# Editing a nanobody against a MarR-type protein

The target is an HTH marR-type domain-containing protein from Hyphomicrobiales.

Target sequence: MKNASQDIGLEALLPFMLNKVIKVINSALDRALQEHGMSVAEWRVLATLGFSKIDRPADIAKFTGIDPSTLSRAFDRLEAQGYVERSRPPGSRRGYSMSLTTLGRSVLRRAIKIVRTQHDELLQLMDKQQAKHFLKSVAFLYQKMGQPPELAD

Starting nanobody, numbered sequentially along the chain: EVQLQASGGGFVQPGGSLRLSCAASGSTSGIDFIGWFRQAPGKEREFVSAIDLDKSGDSYYADSVKGRFTISRDNSKNTVYLQMNSLRAEDTATYYCAPRFPGRPLNRDDYWGQGTQVTVSS

This is the structural model for those sequences.
């Protein structure tokens, strides 16, 4: 079995590089959101509920990649802040779904500006053409490797 | 930094009413909402109500208080009020007001101050 890591240095392997970059991106986003009393996990739940049809805890966990215990705490905190509510369909014992409250939607609209500022600051580390090519490459890989079936119409 | 001080708590019988005040010292410019929260002994702090400080003045309520509590604002006194009617034993808690968005994290108790105690008991 051929070892591709011998042809390029271990630090140049995609999983290694992406892990390092993702840690820096998430740290910067977390600091910016914490100034507004929000964690990255809370942001991702709000965004998932506001921009997708995904509303069940297990599906949110799968879509976001957040571990179940962290996600459960995020749900509790978002509910305690009045941003989300839980509902169980009448007669169902299999689980509950999450939804944004009207306050939660208002907070989401404001939080998007923070996240877009962080997104723009990251991309400004590259020139415009380099940033465009980078985003296209990431989107291509996502489409080929990671798109969840429930996002397809 | 704006300082928000909650007051107006007290003892009341079930079915009674109280009006809480949240007085702001300093400017509230740059704050989108003022929210009321409560914490009973041994429980987590939870959302009660919020008011949008922009021209809309939209009001928000937790389901447990909807229809019984009314949030309002008096710009001339730089004060937000929480009118609490039809009080129940489960409304017993320390009540806090805080800016929301930018807001205070629920897990940082040092940001919240003393609050005002509401006790509903026969």
């Amino acid at each position: 079995m051929k070892n591709a890591s011998q042809d390029i240095g271990l630090e140049a392997l995609l999983p290694f590089m992406l892990n390092k970059v993702i840690k820096v991106i998430n740290s910067a986003l977390d600091r910016a959101l914490q100034e507004h009393g929000m964690s990255v996990a809370e942001w991702r739940v709000l965004a998932t509920l506001g921009f997708s049809k995904i509303d069940r805890p297990a599906d949110i966990a799968k879509f976001t990649g957040i571990d179940p215990s962290t996600l459960s705490r995020a749900f509790d905190r978002l509910e305690a802040q009045g941003y989300v509510e839980r509902s169980r369909p009448p007669g169902s014992r299999r689980g509950y779904s999450m939804s944004l409250t009207t306050l939660g939607r208002s907070v989401l609209r404001r939080a998007i500006k923070i996240v877009r500022t962080q997104h723009d600051e990251l991309l400004q580390l590259m020139d415009k053409q380099q940033a465009k090519h980078f985003l296209k490459s990431v989107a291509f890989l996502y489409q080929k490797m990671g798109q969840p079936p429930e996002l397809a119409d | 930094e704006v300082q928000l001080q909650a007051s107006g708590g007290g003892f009341v019988q079930p079915g009674g009413s109280l009006r809480l005040s949240c007085a702001a010292s300093g400017s509230t410019s740059g704050i989108d909402f003022i929210g009321w929260f409560r914490q009973a002994p041994g429980k987590e702090r939870e959302f009660v109500s919020a008011i949008d400080l922009d021209k809309s003045g939209d009001s928000y309520y937790a389901d447990s208080v909807k229809g019984r509590f009314t949030i309002s604002r008096d710009n001339s006194k730089n004060t937000v009020y929480l009118q609490m009617n039809s009080l129940r034993a489960e409304d017993t808690a320390t009540y806090y007001c805080a800016p929301r968005f930018p807001g205070r994290p629920l897990n940082r108790d040092d940001y919240w101050g003393q609050g005002t105690q509401v006790t509903v008991s026969s």

All structures and binding outcomes here are computed predictions, not laboratory measurements.

Design 1. The edit is P to S at position 102, in the binder's CDR3 loop, and the predicted effect is beneficial. Proline rests against target H36, whereas serine forms a backbone hydrogen bond to it, perhaps because removing the ring frees the main chain. This becomes the working design.

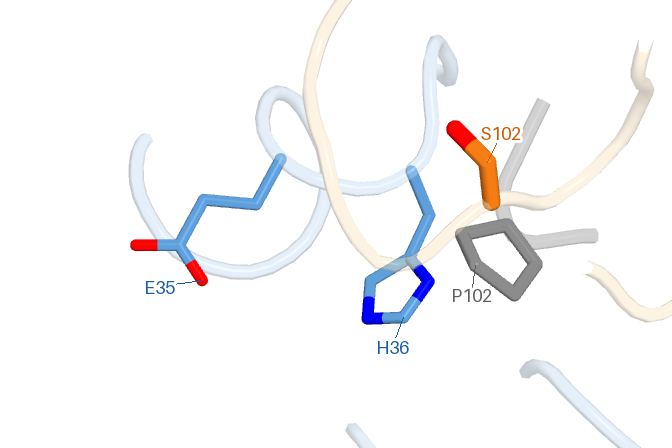
P to S at position 102 near target E35 and H36, with the old side chain gray, the new one orange and target residues blue. Throughout, dashed lines are the polar contacts of just the one model drawn; a bond that most other predictions lack is treated as absent in the text.

Design 2. Changing D to F at position 54, in CDR2, is expected to make binding much weaker. Aspartate forms a salt bridge with target R110, while the uncharged phenylalanine finds no lasting partner, which suggests that the charge pair matters. D54 stays.

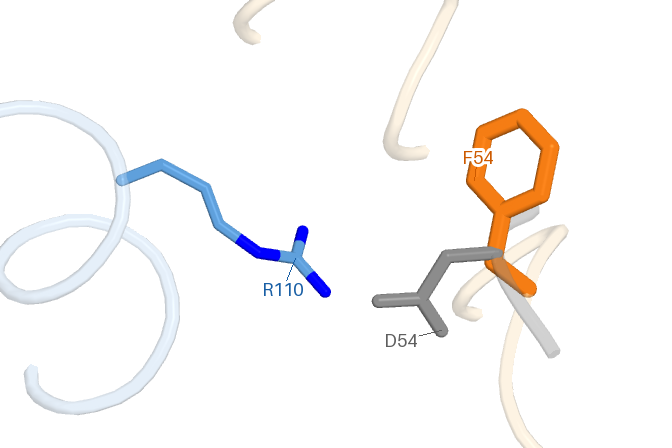
D to F at position 54, with target R110.

Design 3. With F to H at position 101 and D to E at position 109, both in CDR3, the nanobody is predicted to bind far worse. F101 lies among target H36, M38, V107, R110, A111 and I114, while D109 has no stable contact. The variant cannot be placed reliably, plausibly because polar histidine suits this largely hydrophobic site poorly, though the edits are not separated. Neither is kept.

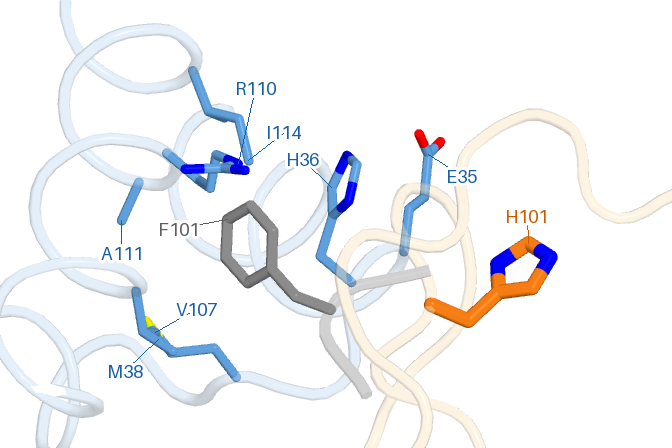
F to H at position 101, overlaid on the earlier pose, among target H36, M38, V107 and I114.

Design 4. If F to W at position 33, S to Y at position 102 and R to N at position 108 are tested together, they are expected to fall far behind the working design. F33, in CDR1, lies against target L103, S106, V107 and R110. Binder S102 bonds to target H36, and binder R108 bonds to the backbone of target G37 and pairs with target E42. No dependable complex emerges to distinguish the effects of added bulk and lost charge, and all three edits are dropped.

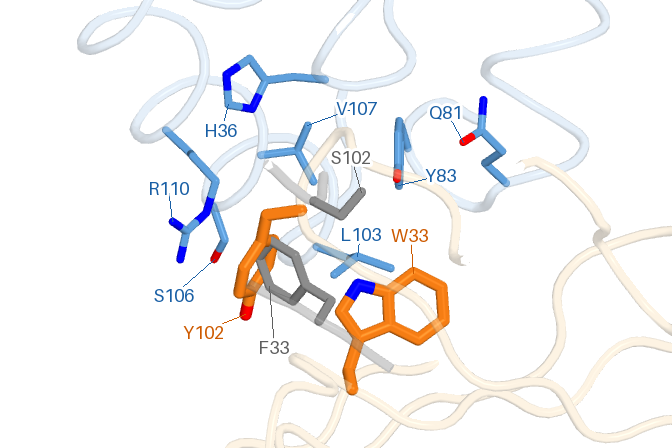
F to W at position 33 and S to Y at position 102, with target H36, L103, V107 and R110.

Design 5. Carrying K to D at position 55, S to P at position 102 and D to Y at position 109, the nanobody is predicted to be a much weaker binder. Binder K55 and D109 have no persistent contacts, and proline undoes the edit that brought the bond to target H36. The variant's placement is uncertain, and the old contacts do not explain so large a loss. The working design stands.

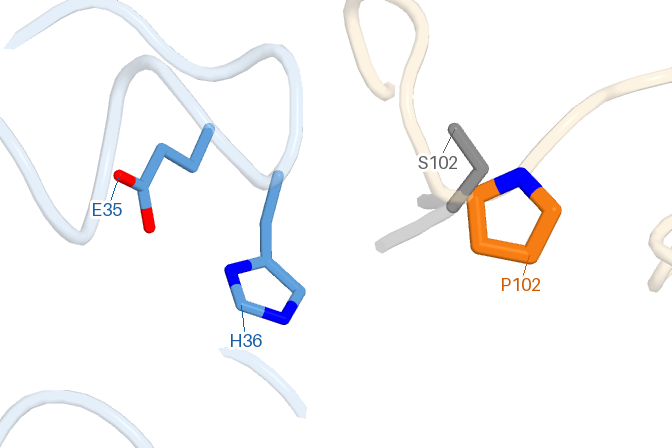
S to P at position 102, beside target E35 and H36.

Design 6. The edits are D to A at position 52, in CDR2, and P to L at position 105, in CDR3, and the predicted effect is negligible. Alanine gives up a salt bridge with target R110, while leucine, like proline, only grazes target Q34 and E35. This bridge seems more dispensable than that of binder D54, unless leucine masks its loss. Neither edit is retained.

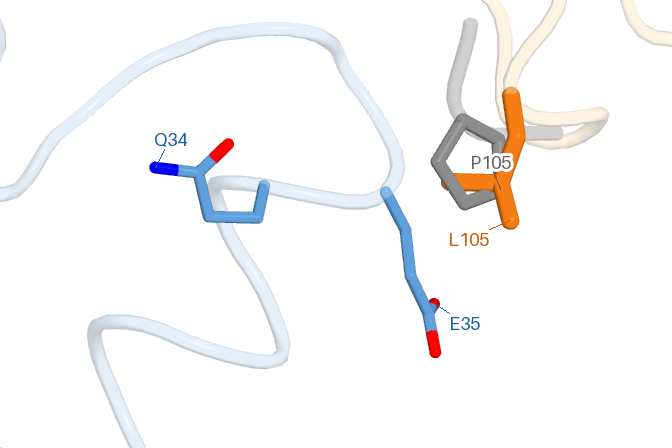
P to L at position 105, near target Q34 and E35.

Design 7. Introducing A to Y at position 50, P to H at position 105 and R to D at position 108 is expected to weaken binding. In CDR2, A50 touches target L103, whereas tyrosine also reaches target T102 and S106 and hydrogen bonds to both. However, binder Y60 loses its bond to S106, H105 makes no lasting contact, and D108 forfeits arginine's links to target G37 and E42. The losses apparently outweigh the gains, and the edits are discarded.

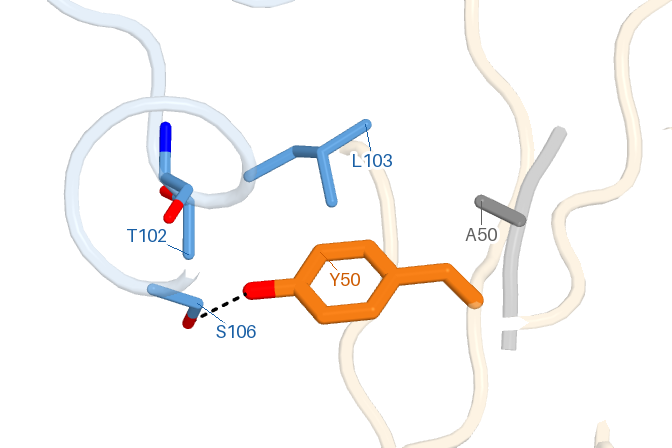
A to Y at position 50, with target T102, L103 and S106.

Design 8. With P to K at position 105, predicted binding is about the same. Proline skims target Q34 and E35, and lysine only brushes E35, forming no salt bridge despite its opposite charge. The working design is unchanged.

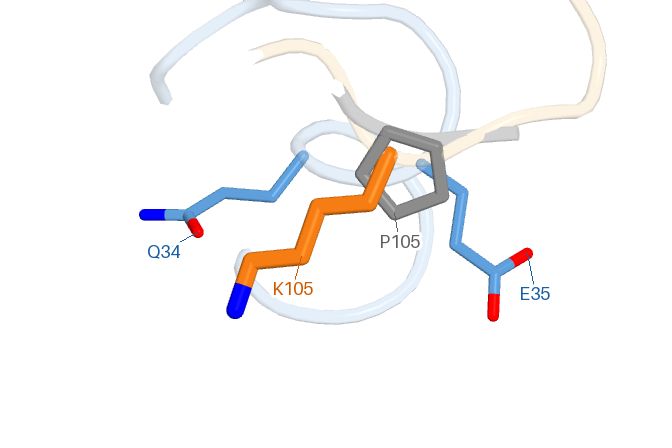
P to K at position 105, near target Q34 and E35.

Design 9. If D to E at position 52 and P to N at position 105 are tested together, they are expected to come out ahead of the working design. Glutamate keeps the salt bridge with target R110 and, probably through its longer reach, adds a hydrogen bond to target S106. N105 replaces a glancing contact with a main-chain hydrogen bond to the backbone of target E35. Either edit could supply the gain, and both are carried forward.

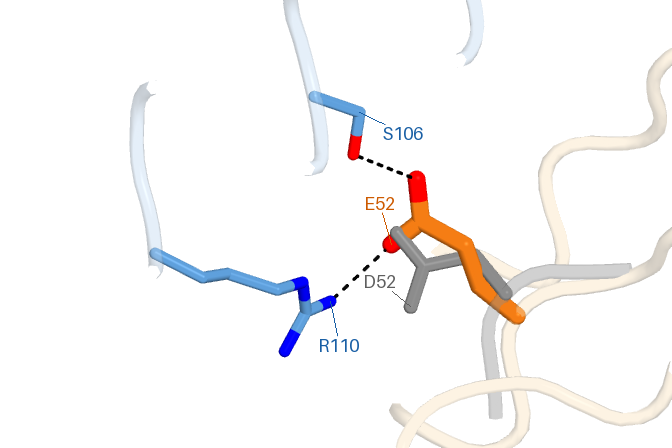
D to E at position 52, with target S106 and R110.

Design 10. Carrying G to P at position 103, in CDR3, the nanobody is modelled as a weaker binder. Glycine lightly touches target E35 and H36, and proline only E35. This small difference does not explain the loss, though proline may constrain the present loop unfavorably. The edit is set aside.

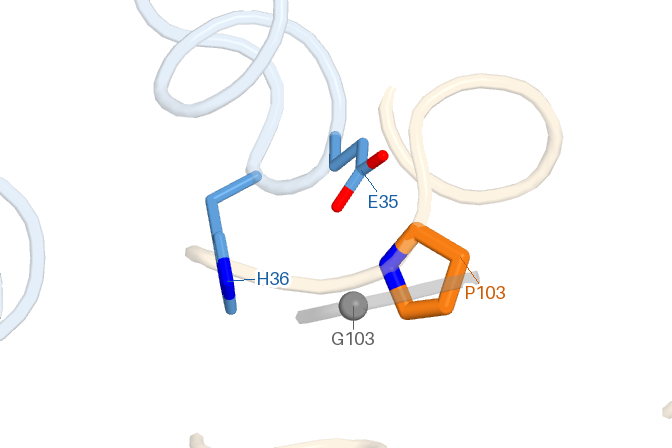
G to P at position 103, beside target E35 and H36.

Design 11. The edits are G to P at position 103 and N to A at position 105, and the predicted effect is detrimental. Position 103 remains marginally in contact with target E35 and H36. Alanine loses the backbone bond to E35, but binder R104 gains one, and binder F33 now meets target S106. These exchanges give no clear cause, and neither edit is adopted.

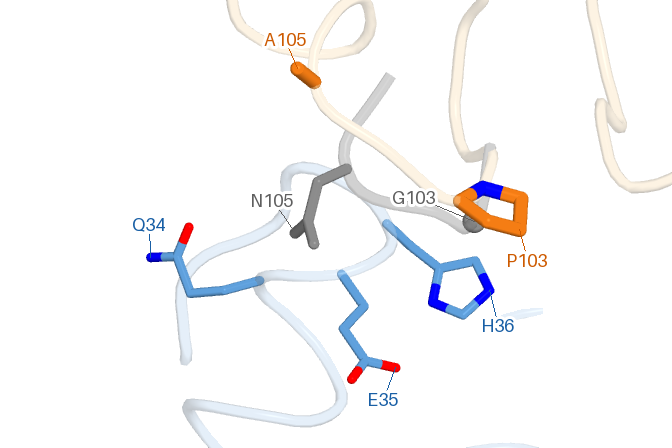
G to P at position 103 and N to A at position 105, with target Q34, E35 and H36.

Design 12. Changing F to Y at position 101 is expected to weaken binding greatly. Tyrosine still meets target H36, V107 and R110 and bonds to the backbone of target A111, but the packing against M38, A111 and I114 is gone. The hydroxyl probably keeps the ring from settling into this hydrophobic site. F101 stays.

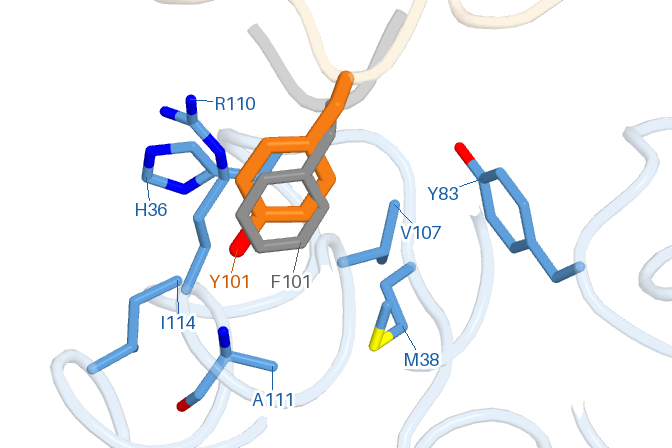
F to Y at position 101, among target H36, M38, V107, A111 and I114.

Design 13. With R to L at position 100, S to A at position 102 and G to P at position 103, the nanobody is predicted to bind better. In the working design, all three CDR3 positions make only faint contacts. Now L100 lies against target Q81 and Y83, A102 bonds backbone to backbone with target H36 and G37, and P103 rests on target E35. Binder F101 gains a backbone bond to Y83, while binder F47 loses its bond to target A80. Since this proline is unfavorable alone, its effect may depend on its neighbors. All three edits enter the working design.

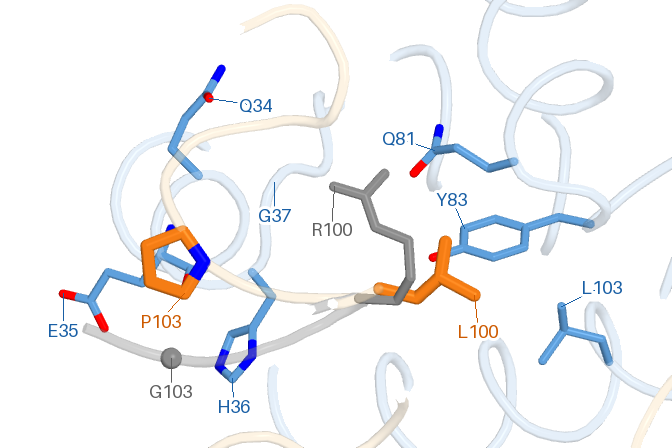
R to L at position 100 and G to P at position 103, with target E35, H36, Q81 and Y83.

Design 14. If F to D at position 33, A to Y at position 50 and N to R at position 105 are tested together, they are expected to trail the working design by a wide margin. Beforehand, F33 covers target L103, V107 and R110, A50 scarcely reaches L103, and N105 no longer holds a contact. The variant has no reliable placement. Loss of the F33 ring is a likely cause, though not isolated here, and the edits are rejected.

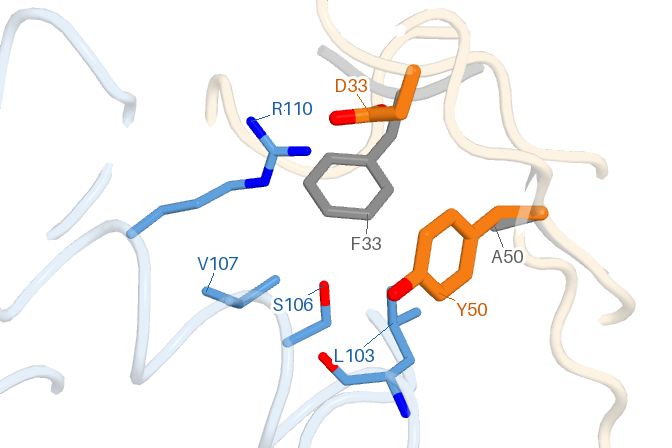
F to D at position 33 and A to Y at position 50, overlaid on the earlier pose, with target L103, S106, V107 and R110.

Design 15. Carrying F to V at position 101 and N to Y at position 105, the nanobody is predicted to be a far weaker binder. Valine retains only target H36 and V107, and binder L100 loses its hold on target Q81 and Y83. Position 105 has no lasting partner before or after. Valine is probably too small for the site, and new packing by binder F33 and A50 does not compensate. Neither edit is kept.

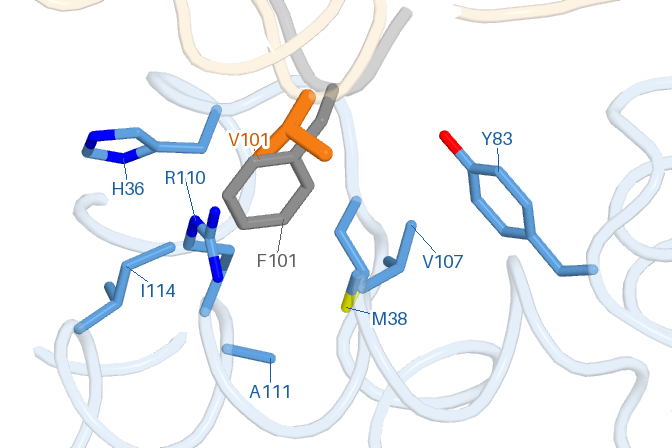
F to V at position 101, among target H36, M38, Y83, V107 and I114.

Design 16. The edit is F to D at position 33 alone, and the predicted effect is severely detrimental. The ring that covers target L103, V107 and R110 is removed, and no trustworthy complex results. Aspartate might seem a partner for R110, but a small charged group probably suits the adjoining hydrophobic surface poorly. F33 stays.

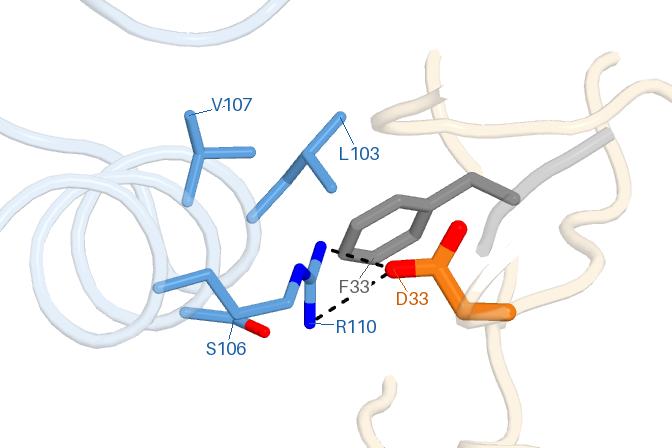
F to D at position 33, with target L103, S106, V107 and R110.

The best overall is design 13, with a confidently modelled interface and far better predicted binding than the start. It carries D to E at position 52, R to L at 100, P to A at 102, G to P at 103 and P to N at 105.

Final sequence: EVQLQASGGGFVQPGGSLRLSCAASGSTSGIDFIGWFRQAPGKEREFVSAIELDKSGDSYYADSVKGRFTISRDNSKNTVYLQMNSLRAEDTATYYCAPLFAPRNLNRDDYWGQGTQVTVSS

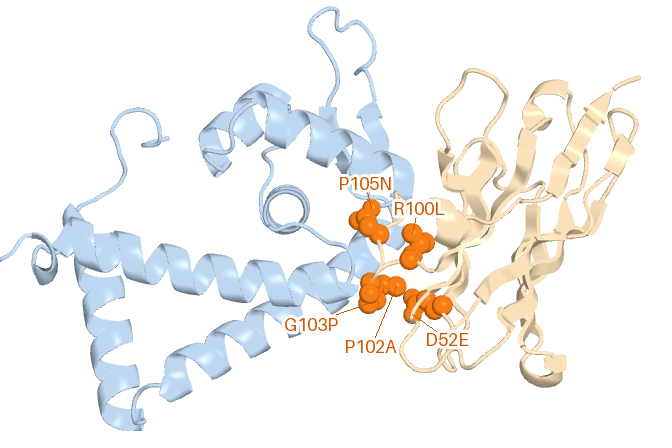
The final complex, with the target pale blue, the binder pale orange and side chains that differ from the start as orange spheres.

The predictions favor phenylalanine at binder positions 33 and 101, against the target helix bearing L103, V107, A111 and I114. They favor acidic residues at binder positions 32, 52 and 54 around target R110, with glutamate at 52 also reaching target S106. Framework aromatics F47 and Y60 add packing, although neither is varied. In CDR3, L100, A102 and P103 are favored as a set, placing leucine against target Q81 and Y83 and the loop along target E35 to G37. Binder position 105 appears comparatively tolerant.

The predictions argue against aspartate at binder position 33, phenylalanine in place of the acid at 54, a smaller or more polar side chain at 101, and proline at 103 on its own. They also suggest that a new hydrogen bond is a poor trade when established packing or charge pairs are lost along with it.